A minibinder for a CbrC family protein

Our target is a CbrC family protein, or possibly one domain of it. Here is its sequence: MPHQLALNCPQCGAQARFDFVVSRPIARKVDGPFFADHPLLDYRQEQDSCGHYRHYALYFPGLHGDPTHSLGPLPEGYLASHWQCSPYWYRDHGLDLGSLACEHCRYSARHTLNWPSEAYFSVVYKGQMLWAFNRESAQALHDYLESAQRDPGGYPWRSFLLHIPGAFKHRKARQPLTRLLKRLLMPG

We start from this helical minibinder of 65 residues: GLSFEEALEKLVDKVFEYSYGHSMFLSMKETMEAVDKYAKEIIGEDNEDFEEAKKQALEIVKELM

Computed backbone of the complex, before any changes:
Amino acid sequence: MPHQLALNCPQCGAQARFDFVVSRPIARKVDGPFFADHPLLDYRQEQDSCGHYRHYALYFPGLHGDPTHSLGPLPEGYLASHWQCSPYWYRDHGLDLGSLACEHCRYSARHTLNWPSEAYFSVVYKGQMLWAFNRESAQALHDYLESAQRDPGGYPWRSFLLHIPGAFKHRKARQPLTRLLKRLLMPG
Amino acid sequence: GLSFEEALEKLVDKVFEYSYGHSMFLSMKETMEAVDKYAKEIIGEDNEDFEEAKKQALEIVKELM
């Protein structure tokens, strides 16, 4: 899962960027008040399957930028880099929370993701929605469906392309889908 | 009937299709539930390969999450 998604702007319908929140656990109870009062971190408490409470500090990179430039001093044992996105894509703890910034109307807010219904890169084929995370994955999807070889390649889109349902990979679907995807991929 | 390899491929494909329909945001618990559900449908709980197919399908799905 990429850390940034292309959405439909709720205000104008143009392409917007969604950035996931970055969540990190707070190991020591003594640090709780620091993180709860921090101006750029949101403090959350969740109960695990064993009934123990787990504590998290959430950072919004889409609102506040690089955490190593914004967070300032932290308690011993914590680094601002702990709130940087991993080079690997991952949805943390089922949180669909982040920030939305519209590329057209400049609308910006915290946002709870409604995925895949909000996907900007999406088409309907025979009553089924085919969607992509962003422009790069939409391009990869287009090239994959167009090709005779159907080679999903490697990182970063291999997993995404292997998840595409067989109904979209059928030879009869090639031209309709690649035509629709090409239109979405055209510059705006 | 189906060979083990054919059954495993069908199971993995069905779990991927289900995951895609749910945004590819499935938790590990939801993923394990989907593997169990589709293994029952494709292979059957009484098949001697049932538990091994579930184990291998989950390993493949975890690697590609």

The site brings together several parts of the target: a strand carrying W131, a helical stretch with S159, F160, L162 and H163, and loops that contribute L113, W115, F133 and P165. Much of this surface is aromatic or otherwise nonpolar.

Keep in mind that the structures and binding effects we discuss, however plausible, are all computed and have not been measured. Each trial makes one mutation in the best design so far, which we call the parent, and is compared with it.

1. According to the prediction, F25M makes the binder better at holding the target. In the parent, this loop phenylalanine rests against target M1, F20, L113 and W115, whereas the methionine keeps only M1. The contacts alone don't explain the gain, though a flexible chain may be easier to accommodate here than a rigid ring. We carry F25M forward.

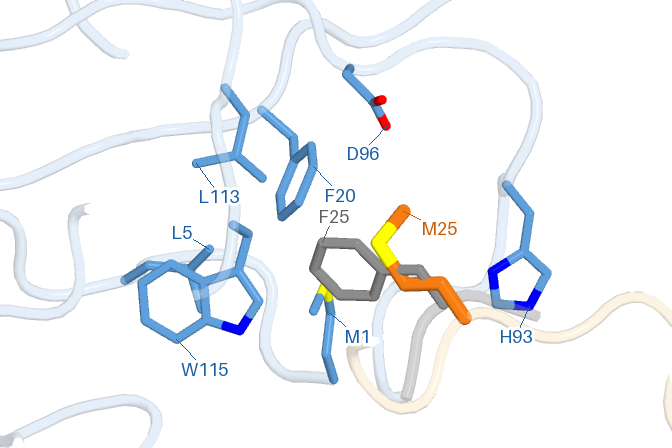
F25M near target M1, F20, L113 and W115, with the old side chain in gray, the new one in orange and target residues in blue. Only one of the repeated predictions is pictured each time, with dashes for its possible hydrogen bonds; the discussion ignores those that don't recur across predictions.

2. Our calculations indicate that L64A disfavors complex formation. This position in the binder's third helix keeps its backbone hydrogen bond to target S159, but alanine gives up the leucine's packing against S159 and L162. A methyl group is probably too short to reach that surface. The parent stays.

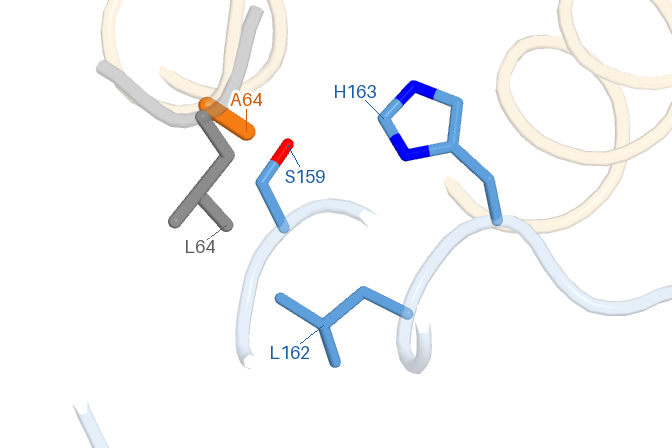
L64A beside target S159, L162 and H163.

3. With M24G, predicted binding is greatly diminished. The parent's methionine reaches from the binder's loop in among target W131, F133, F160 and H163, and its polarizable sulfur is well suited to such rings. With glycine, the binder has no reliable placement on the target, which suggests that this side chain is an anchor. We keep M24.

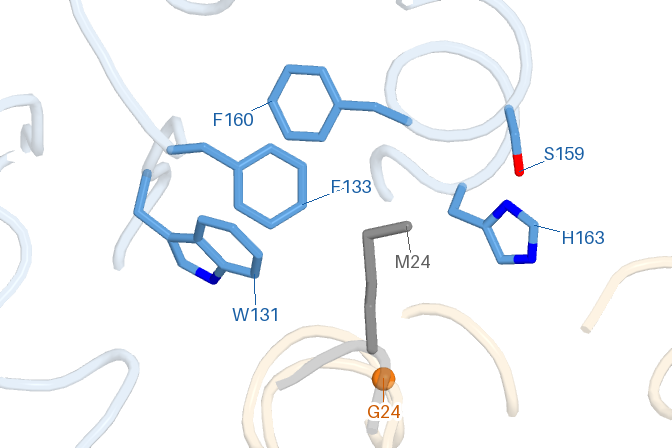
M24G among target W131, F133, F160 and H163.

4. Adding S23W to the binder is expected to make binding much weaker. The small loop serine lies against target W115, and with tryptophan in its place no convincing complex emerges. We can infer that there is too little room for a bulky indole, so the mutation is set aside.

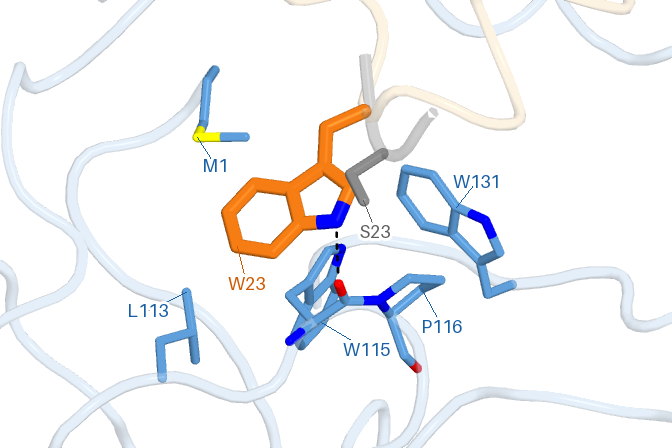
S23W with target L113, W115, P116 and W131.

5. Carrying M24Y, the binder is predicted to bind far less readily. We might expect tyrosine to suit the target rings that surround the methionine, W131, F133, F160 and H163, yet the model cannot settle on a bound arrangement. Taken with the glycine result, this suggests that the pocket needs filling by a side chain that can bend to fit. Methionine stays.

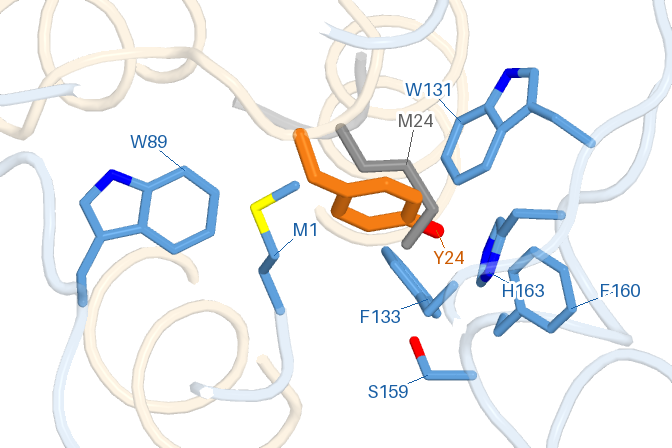
M24Y among target W131, F133, F160 and H163.

6. The prediction is that E17D makes the binder much worse at holding the target. Glutamate and aspartate both touch target P165 from the binder's first helix, and they carry the same charge, so the contacts leave this large loss unexplained. Perhaps the extra reach of glutamate matters. We retain E17.

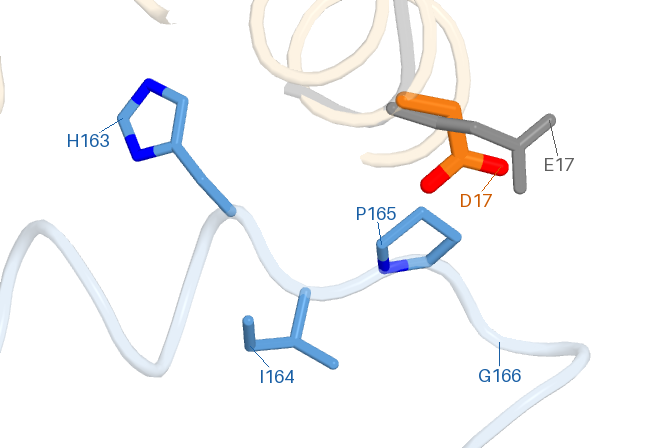
E17D beside target H163, I164, P165 and G166.

7. Our calculations indicate that L26Y strongly disfavors complex formation. This loop leucine has no consistent contact with the target, yet the tyrosine variant cannot be placed with any certainty. The effect may be indirect, through the binder's fold or the shape of the loop that presents M24. The parent is unchanged.

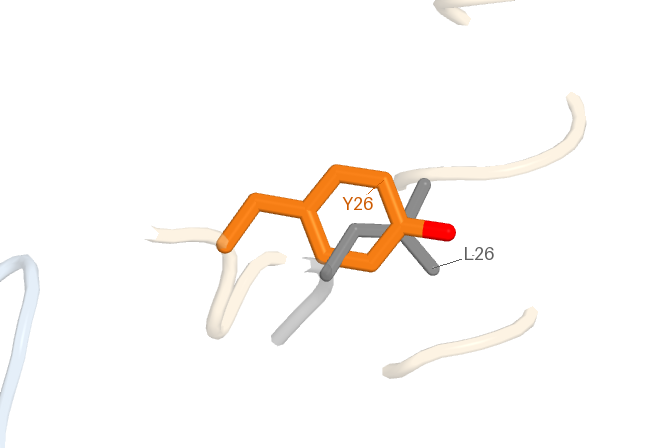
L26Y, with no target residue near enough to be drawn.

8. In the L64E mutant, computed binding is enhanced. Glutamate preserves the backbone hydrogen bond to target S159 and still leans on L162. Its carboxylate adds a hydrogen bond to S159 and a salt bridge with target R158. It seems to supply the reach that alanine lacks, along with a tip suited to these polar neighbors. L64E joins F25M in the parent.

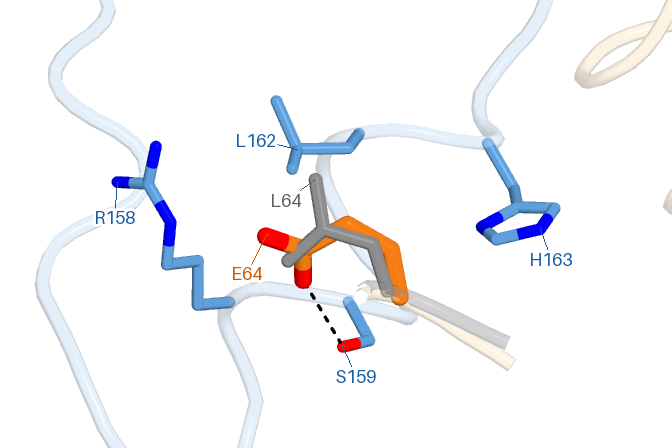
L64E beside target R158, S159 and L162.

9. Adding S23G should, by the prediction, make binding much tighter. Where serine simply rests against target W115, glycine forms a backbone hydrogen bond to it. Nearby, binder Y20 gains a backbone hydrogen bond to target W131. Glycine has no side chain and allows unusual backbone angles, so it plausibly lets the loop settle closer, which also fits the result with tryptophan. We carry S23G forward.

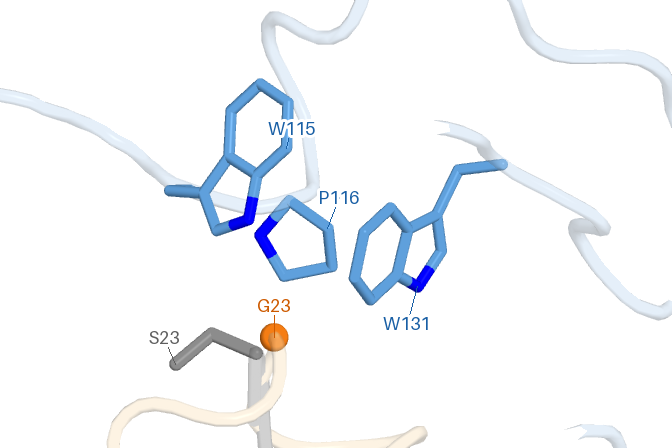
S23G with target W115, P116 and W131.

10. Carrying F16W, the binder is predicted to bind about as before. From the binder's first helix, either ring lies against target L162 and H163. The larger indole finds no new partner and apparently adds little, so we keep phenylalanine.

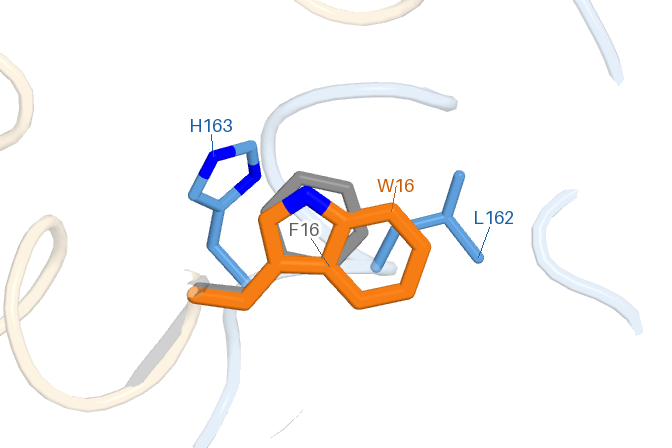
F16W beside target L162 and H163.

11. According to the prediction, Y20P leaves the binder far worse at holding the target. The tyrosine nestles against target W131, H163, I164 and P165, and hydrogen bonds to W131 through both its backbone and its hydroxyl. With proline, no dependable bound structure appears. Proline lacks the aromatic ring, the hydroxyl and the backbone NH, and it may also distort the binder's first helix; we cannot separate these effects. Y20 stays.

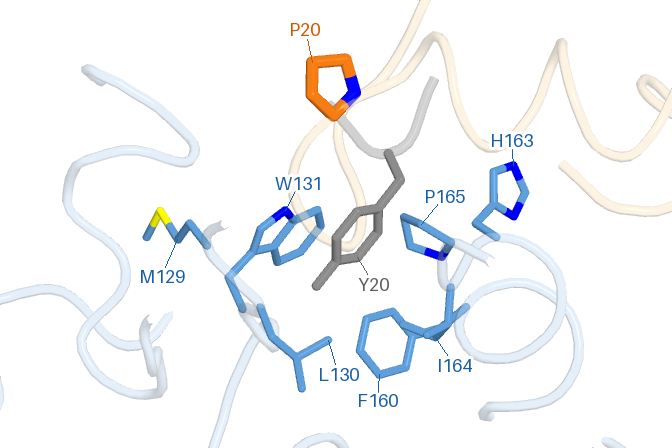
The Y20P variant laid onto the parent's pose, with target W131, H163, I164 and P165.

12. Our calculations indicate that M24G, now made in the parent with G23 and E64, strongly disfavors complex formation. Of the methionine's contacts with target W131, F133, F160 and H163, only a faint brush with W131 remains. Elsewhere, binder F16 loses target L162, binder M25 loses the contact it has with target L113 in this parent, and binder E64 bonds to target S159 through its backbone instead of its side chain. M24 appears to help seat the whole interface, and we keep it.

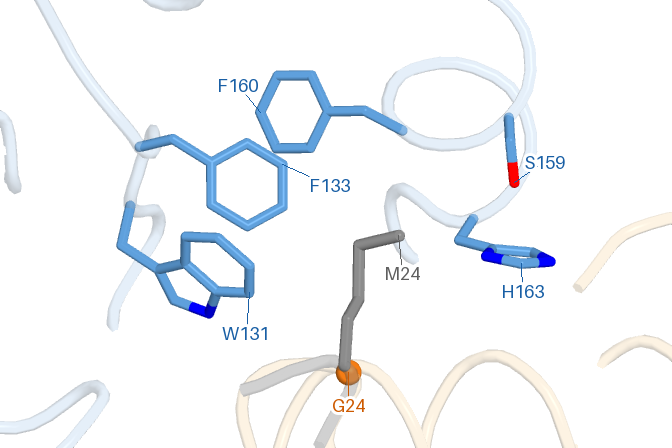
M24G with target W131, F133, S159, F160 and H163.

13. With E64D, modelled binding is diminished. In this parent, glutamate hydrogen bonds to target S159 and lies against L162. Aspartate touches S159 and bonds to it through the binder's backbone, but loses L162, just as alanine does. Since the charge is unchanged, length is the likely difference. We retain E64.

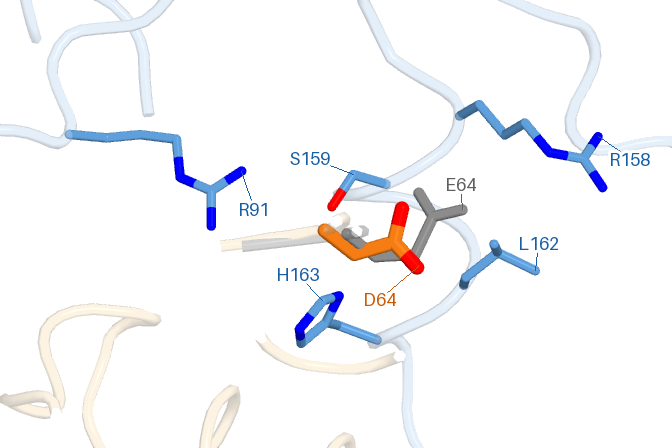
E64D beside target R158, S159 and L162.

14. Putting F16L into the binder is expected to make binding weaker. Leucine keeps the contact with target H163 but loses L162, and binder E64 trades its side-chain hydrogen bond to target S159 for a backbone one. A broad ring probably spans this patch better than a branched chain does. The parent keeps F16.

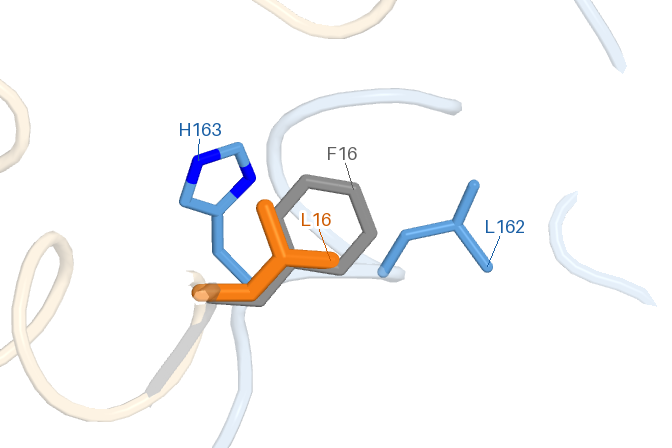
F16L beside target L162 and H163.

15. Carrying F16Y, the binder is computed to bind about as readily as the parent. Tyrosine covers target L162 and H163 just as phenylalanine does, and its hydroxyl picks up no hydrogen bond to the target. As with tryptophan, having an aromatic face seems to be what counts. The parent stands.

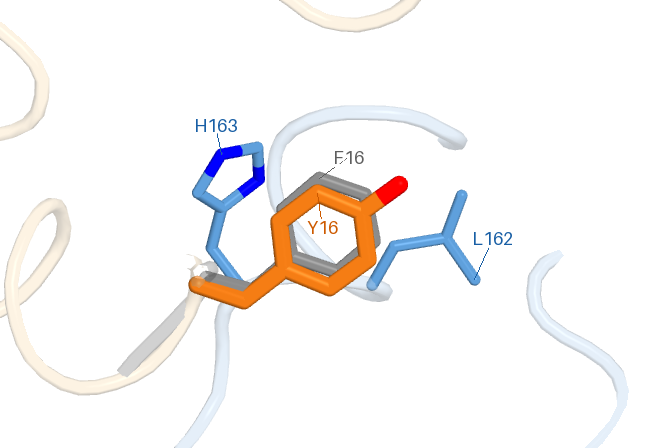
F16Y beside target L162 and H163.

The best design of the series combines F25M, L64E and S23G. It is predicted to bind far better than the start, and its interface is modelled with confidence.

Here is its sequence: GLSFEEALEKLVDKVFEYSYGHGMMLSMKETMEAVDKYAKEIIGEDNEDFEEAKKQALEIVKEEM

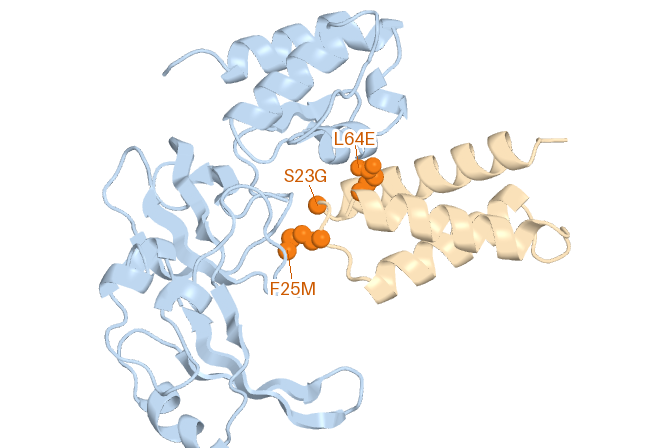
The whole final complex, with the target in pale blue, the binder in pale orange and the changes S23G, F25M and L64E marked by orange spheres.

So what does this target want from a binder? At the center, the predictions favor a tyrosine at binder position 20, hydrogen bonded to target W131, and a flexible methionine at 24, tucked among target W131, F133, F160 and H163. On either side of that methionine, they favor glycine at 23, whose backbone bonds to target W115, and methionine over phenylalanine at 25. In the final model, binder M25 reaches target M1, L113 and W115.

Around that center, the predictions favor an aromatic ring at binder position 16 to span target L162 and H163, with phenylalanine, tyrosine and tryptophan about equal. They prefer glutamate to aspartate at both 17 and 64. In the final model, binder E17 touches target P165 and hydrogen bonds to the backbone of G166, while binder E64 engages target S159 and L162. The salt bridge to target R158 is absent from that model, so we should not count on it.

The changes to avoid, according to the predictions, are proline at binder position 20, bulk at 23, glycine or tyrosine at 24, leucine at 16 and shorter side chains at 17 or 64. They also favor keeping leucine over tyrosine at 26, even though that leucine makes no lasting contact with the target.